Binder design against a Cupriavidus GAF domain-containing protein

An arginine supplied the only positive charge at this site on a GAF domain-containing protein from Cupriavidus. It sat on a helix beside a largely hydrophobic surface and an exposed strand. All structures and binding outcomes here were computed, and none was measured.

The target sequence was: MTETVNDAAPCVVTLPVPLLAALCDTLARAAKPAIAFDAIGSATAALLGPGLLTINAYRRASSEVVRLWSSDTTAYPVGGRKYKADTPWTRWVLHQGEVFVGEGDAALEAVFDDISTIRGLALSAVVNVPVCERGHCVGTFNFLAARNAWTQSEVAVLRVLAQMAAPAVMAASGCLMPPT

The starting 69-residue minibinder was: MSLIDFRKNEDSGIDYEMLENIAEDVAEQAKTKKTIDLNLNDEELDALAYLFGVYPGEFFKILKKYKKQ

Structure prediction before any mutation:
Amino acid sequence: MTETVNDAAPCVVTLPVPLLAALCDTLARAAKPAIAFDAIGSATAALLGPGLLTINAYRRASSEVVRLWSSDTTAYPVGGRKYKADTPWTRWVLHQGEVFVGEGDAALEAVFDDISTIRGLALSAVVNVPVCERGHCVGTFNFLAARNAWTQSEVAVLRVLAQMAAPAVMAASGCLMPPT
Amino acid sequence: MSLIDFRKNEDSGIDYEMLENIAEDVAEQAKTKKTIDLNLNDEELDALAYLFGVYPGEFFKILKKYKKQ
């Protein structure tokens, strides 16, 4: 059997059947975006271990992100709003729809204005996954943890979880950011 | 949320044969295993993410059937 050679190396995704069944059932039944976000947050912790997860809406017209959900609402309350200036990071994640993988303080400082809060939580690595709808970034899925590095498999799991959140991000965006 | 809109909008970027193959592989593994182990390239990963995000109810039906194993 000959392996097919593509642009990128394959990655291993390992997904527990009971966890996936429960998550899919909850997402299919979720009456409110918060229910979907809670379930995805629980799955993220179960699959990736402890960390900080935030889920943001992105409004391209005003260049703003709004926090839709947080695993630590004391440090990162829902409704937090930030303007996102044109930077290499915003071009990579928000405009090009690419995943950012940050390992160590220098990488975190390149991305986050609030590095002192992140250091106070002892977080040292991040994955920012754009949440996309019909080819456009509509939000971000941001997981930070106390670790040195990310594996390809961990990033792949985060990409899957982020896309599972897309319908809830769209629904919550309509509620928090009404049209003008 | 419109599942049909997702599939229609992604027809140019999504291979439906690939989606069926991934779903069949997930179903086969669920028959005898407590985990799904997939070795995916980027295109297959995007297809998997699409299936879970757009069709969670369909995946629940598949996984529920084999959960008792």

In the starting model, the binder's strand paired with the target's, from Cys11 to Val17. The binder's second helix lay against the target helix carrying that arginine, Arg159, and its third covered the target's Leu20 to Ala28. Mutations always refer to the binder. Each variant was built on and compared with the current lead, initially the starting design.

The first variant was p.Ile36Lys + p.Asn39Pro. Ile36 had made a backbone hydrogen bond with the target's Leu15 and packed on Val17, while Asn39 had rested on Pro10. Given these mutations, the binder was predicted to bind far worse. No reliable placement on the target emerged. A charge beside hydrophobic residues or a proline in the pairing strand could each have been responsible.

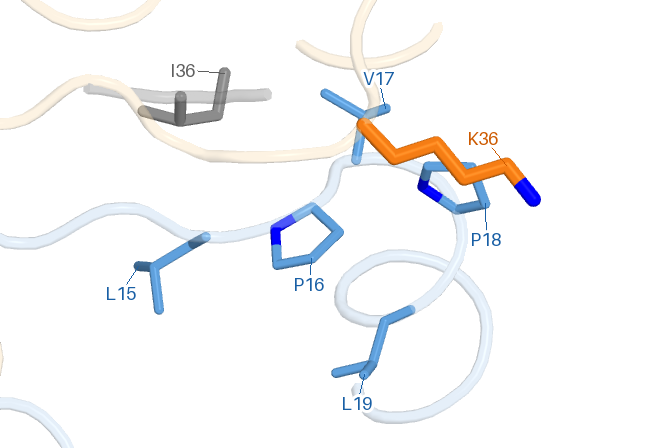
The p.Ile36Lys mutation near target Leu15 and Val17, with the variant laid onto the earlier pose, the old side chain gray, the new one orange and target residues blue. In every panel, a dashed line is a polar contact in that particular model; only those that persist from model to model count as bonds in the text.

Next came p.Asn39Glu + p.Phe52Leu. Asn39 had touched the target's Pro10, and Phe52 had spanned Leu15, Leu20, Cys24, Val160 and Met164. The pair shifted predicted binding strongly in the favorable direction, and this variant became the current lead. Glu39 stayed on Pro10, while Leu52 kept only Leu20 and Met164. Leucine may have fitted more easily between the target's helices, but the contacts did not explain the gain, and neither mutation was tested alone.

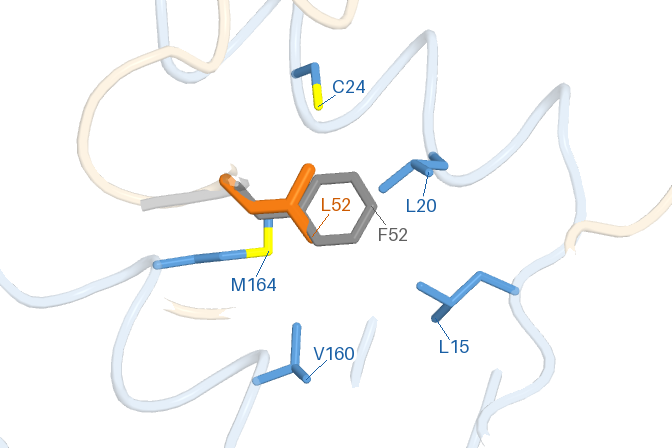
The p.Phe52Leu mutation among target Leu15, Leu20, Cys24, Val160 and Met164.

In p.Asp42Thr + p.Leu63Met, the original aspartate had formed a salt bridge with the target's Arg159, and the leucine had packed on Leu20 and Ala21. After the change, predicted affinity was much lower. Thr42 only grazed the target's Ala8 and Arg159, whereas Met63 kept the leucine's contacts and added Val17. The lost charge pairing was the likelier cause.

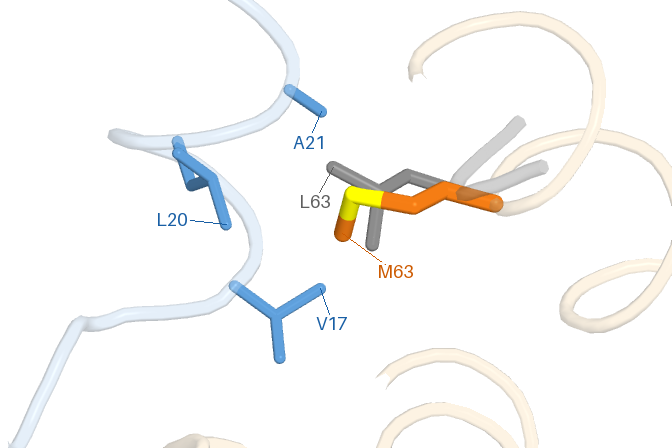
The p.Leu63Met mutation beside target Val17, Leu20 and Ala21.

The variant p.Glu39Val + p.Leu63Ala altered residues that had lain on the target's Pro10 and on Leu20 and Ala21, respectively. So changed, the binder was expected to bind worse. Val39 still met Pro10, but Ala63 had no lasting contact, probably because a methyl group was too short to reach the hydrophobic patch.

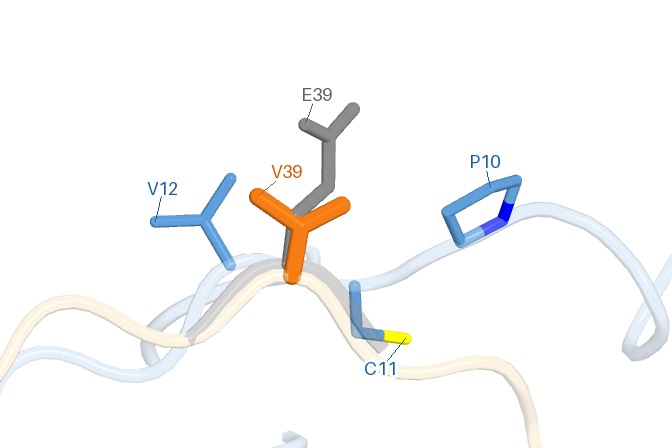
The p.Glu39Val mutation near target Pro10, Cys11 and Val12.

With p.Leu52Phe + p.Leu63Phe, rings replaced leucines that had touched the target's Leu20 and Met164, and Leu20 and Ala21, respectively. This left predicted binding about where it was, and the lead stood. Phe52 touched only what Leu52 had, Phe63 added the target's Val17, and binder Thr35 lost Pro16. Both rings appeared tolerable, although opposing effects could have cancelled.

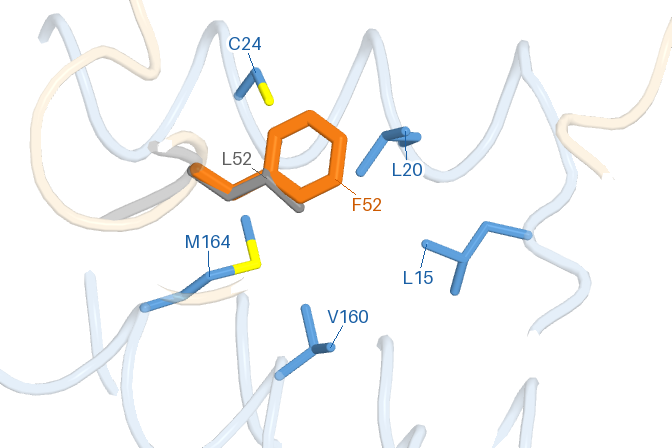
The p.Leu52Phe mutation among target Leu15, Leu20, Cys24, Val160 and Met164.

The pair p.Leu40Tyr + p.Ala49Asp followed. Leu40 had made a backbone hydrogen bond with the target's Cys11, and Ala49 had packed on Val160 and Gln163. Computed affinity afterward was far lower. Tyr40 made no consistent contact, and Asp49 left the alanine's partners for a salt bridge with Arg159. That bridge apparently could not offset the lost strand pairing and close packing.

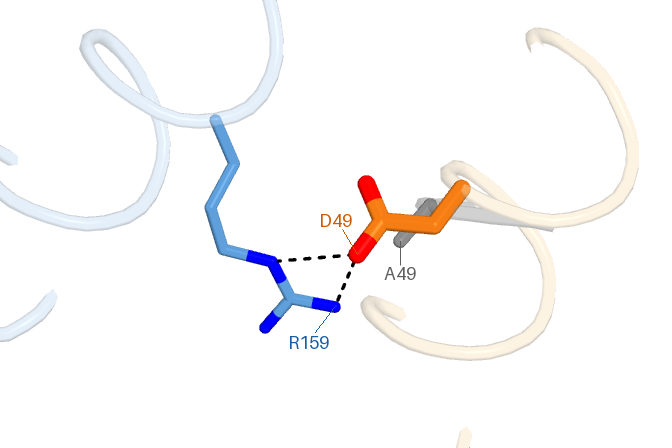
The p.Ala49Asp mutation and target Arg159, with the old binder laid onto the new pose.

In p.Asp11Ser + p.Leu63Ala, the binder's loop residue Asp11 had made no regular target contact, while Leu63 had covered the target's Leu20 and Ala21. With these substitutions, the binder was predicted to bind worse. Neither new residue held a contact. Since Ala63 had now accompanied a decline with different partners, its lost packing was the probable common cause.

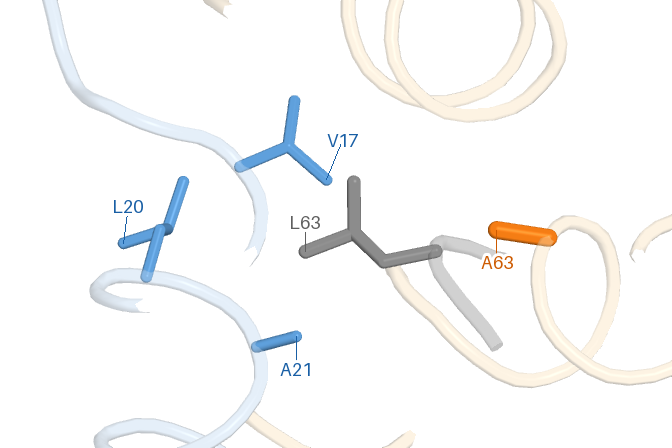
The p.Leu63Ala mutation opposite target Val17, Leu20 and Ala21.

The variant p.Ile36Phe + p.Asp37Phe changed neighbors in the strand. Ile36 had paired with the target's Leu15 and touched Val17, and Asp37 had hydrogen-bonded to Thr14. Placed in the current lead, the mutations shifted modelled binding unfavorably. Phe36 kept the backbone bond and packed on Leu15, Val17 and Leu20, while Phe37 merely brushed the target strand. Binder Phe59 gained the target's Leu20, but Leu63 lost it and Phe60 lost Cys24, suggesting that the added bulk disturbed the third helix.

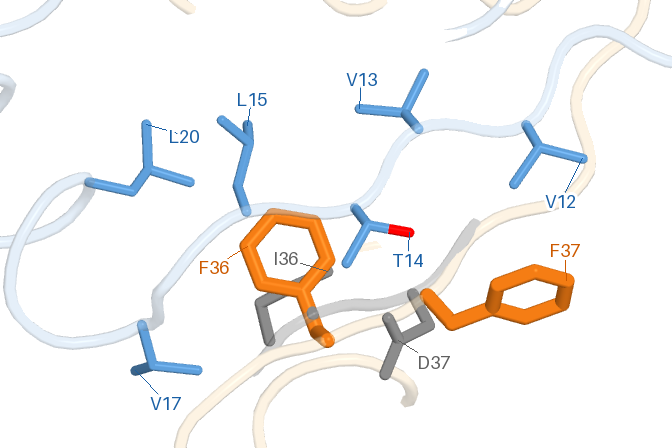
The p.Ile36Phe + p.Asp37Phe mutations along target Val12 to Leu15, Val17 and Leu20.

Then came p.Ile36Val + p.Tyr50Asp. Ile36 had engaged the target's Leu15 and Val17, while Tyr50 had only skimmed Gln163. Predicted affinity fell sharply. Val36 preserved the isoleucine's contacts and Asp50 hydrogen-bonded to Gln163, so local contacts gave no clear explanation. Elsewhere, binder Thr35, Phe60 and Leu63 lost the target's Thr14, Asp25 and Leu20, respectively, perhaps reflecting a shifted fit.

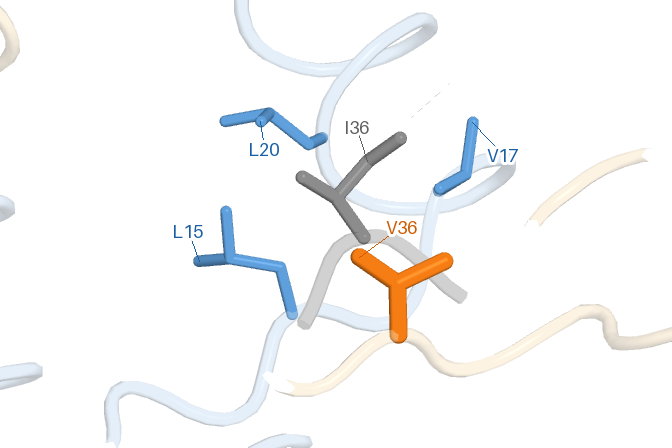
The p.Ile36Val mutation beside target Leu15, Val17 and Leu20.

In p.Lys33Ile + p.Leu48Tyr, both original residues had made only glancing contact, Lys33 with the target's Val17 and Leu48 with Val13 and Val160. Carrying this pair, the binder was expected to bind far worse. Ile33 had no persistent contact, and Tyr48 packed on the target's Leu15. A large ring with a hydroxyl may have suited this hydrophobic spot poorly, though the contacts did not establish that.

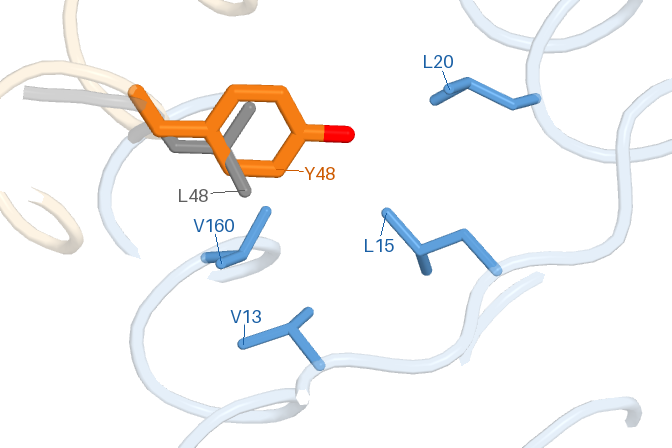
The p.Leu48Tyr mutation among target Val13, Leu15, Leu20 and Val160.

The variant p.Asp46Glu + p.Leu63Ile changed an aspartate that had formed a salt bridge with the target's Arg159 and the leucine on Leu20 and Ala21. It left computed binding essentially unchanged and was not kept. Both new residues reproduced the old contacts, suggesting that charge at 46 and hydrophobic bulk at 63 mattered more than exact shape.

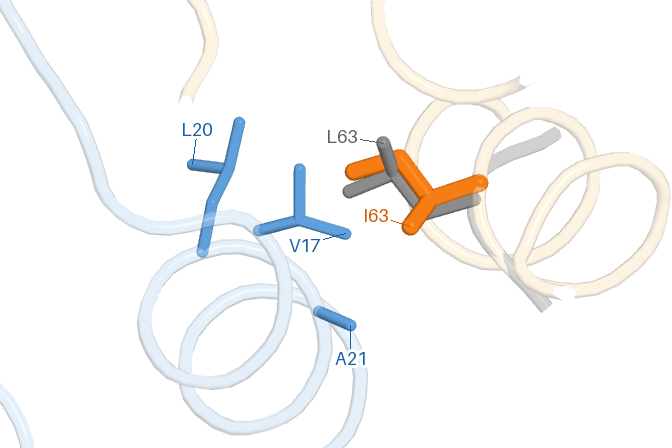
The p.Leu63Ile mutation beside target Val17, Leu20 and Ala21.

Next was p.Leu45Ile + p.Leu63Phe. Leu45 had packed on the target's Ala156 and Arg159, and Leu63 on Leu20 and Ala21. After these mutations, predicted affinity was higher, and this variant became the current lead. Ile45 kept the same partners, Phe63 added Val17, and binder Asp42 gained a hydrogen bond to Arg159 involving the backbone. Phe63 had brought no net gain alongside Phe52, so the benefit may have depended on Ile45, Leu52 or the combination.

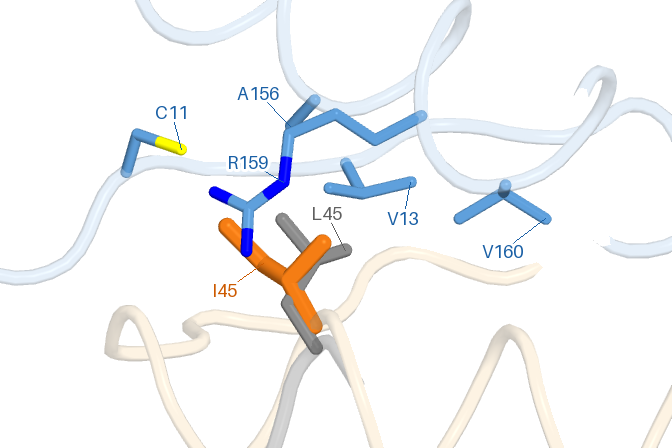
The p.Leu45Ile mutation among target Cys11, Val13, Ala156, Arg159 and Val160.

In p.Ala49Gly + p.Pro56Ser, the alanine had touched the target's Val160 and Gln163, and the proline Cys24, Leu27 and Ala28. Given this pair, the binder was predicted to bind about as well, and the lead stayed. Gly49 made only faint contact, while Ser56 kept Cys24 and hydrogen-bonded to the backbone of Ala28. That bond may have compensated for reduced packing.

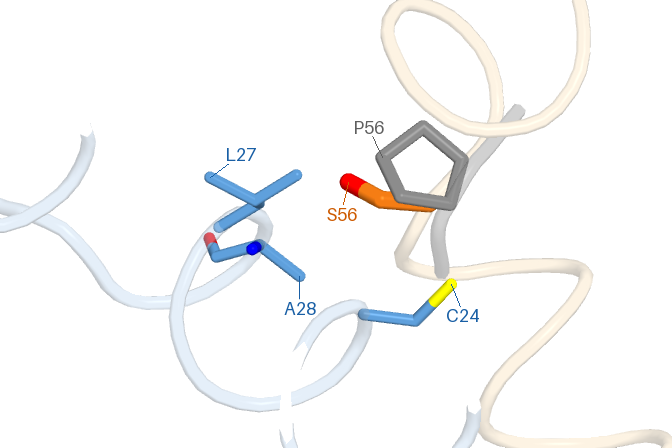
The p.Pro56Ser mutation beside target Cys24, Leu27 and Ala28.

The variant p.Lys34Phe + p.Tyr50Lys replaced a loop residue whose backbone had bonded to the target's Val17 and the tyrosine at the edge of Gln163. The mutations shifted predicted binding very unfavorably. The model found no dependable pose, leaving no contacts to interpret. Phe34 might have upset the approach to the strand, or Tyr50 might have mattered more than its light contact suggested.

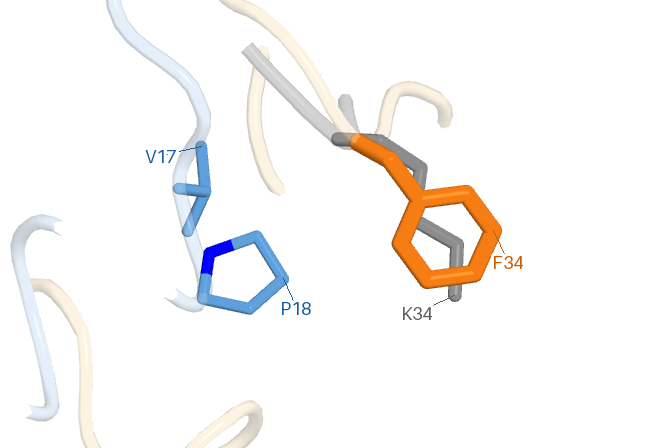
The p.Lys34Phe mutation near target Val17 and Pro18.

In p.Asp15Ser + p.Asp37Lys, binder Asp15 had lacked any stable target contact, and Asp37 had hydrogen-bonded to the target's Thr14. Modelled affinity remained about the same, and neither mutation was kept. Ser15 stayed clear of the target, Lys37 packed on Val12 and Thr14, and binder Thr35 lost Thr14 and Pro16. The aspartate's hydrogen bond thus seemed replaceable.

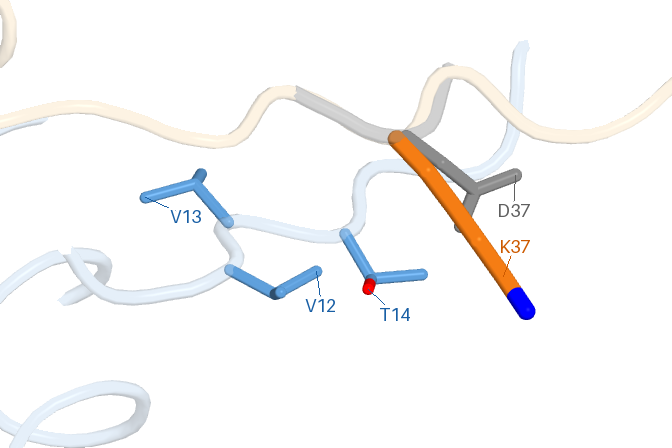
The p.Asp37Lys mutation over target Val12, Val13 and Thr14.

The best design overall carried p.Asn39Glu + p.Leu45Ile + p.Phe52Leu + p.Leu63Phe. It was predicted to bind far better than the start, with a confidently modelled interface.

Its sequence was: MSLIDFRKNEDSGIDYEMLENIAEDVAEQAKTKKTIDLELNDEEIDALAYLLGVYPGEFFKIFKKYKKQ

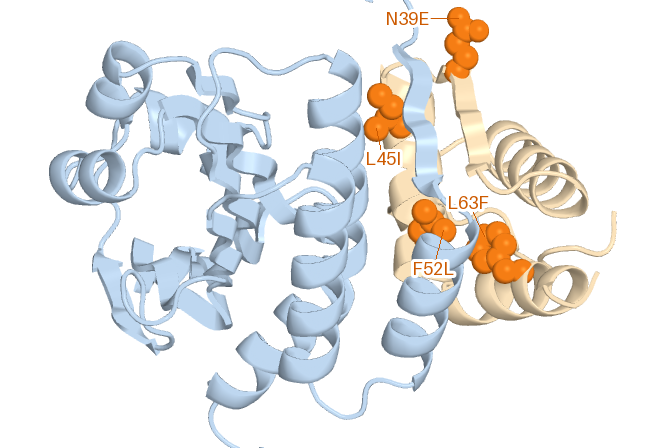
The whole final complex, with the target pale blue, the binder pale orange and side chains that differ from the start as orange spheres.

Because mutations came in pairs, the lessons remained inferences. The predictions favored a binder whose residues 34, 36, 38 and 40 paired through their backbones with the target's Val17, Leu15, Val13 and Cys11, with isoleucine at 36 and leucine at 40. They favored acidic side chains at 42 and 46 facing the target's Arg159, with aspartate or glutamate serving at 46.

Hydrophobic packing supplied most of the rest. The preferred combination had Ile45 on the target's Ala156 and Arg159, a small residue at 49 by Val160, Leu52 on Leu20 and Met164, and a sizeable side chain at 63, such as phenylalanine, over Leu20 and Ala21. Glu39 on the target's Pro10 belonged to the largest predicted gain, Phe60 covered Ala21 to Asp25 but was never varied, and positions 37 and 56 allowed some variety.

The predictions argued against alanine at 63 and losing the charge at 42. With less certainty about which mutation was responsible, they also disfavored proline in the strand, lysine or valine at 36, new aromatic rings at 34, 36, 40 or 48, and charges at 49 or 50.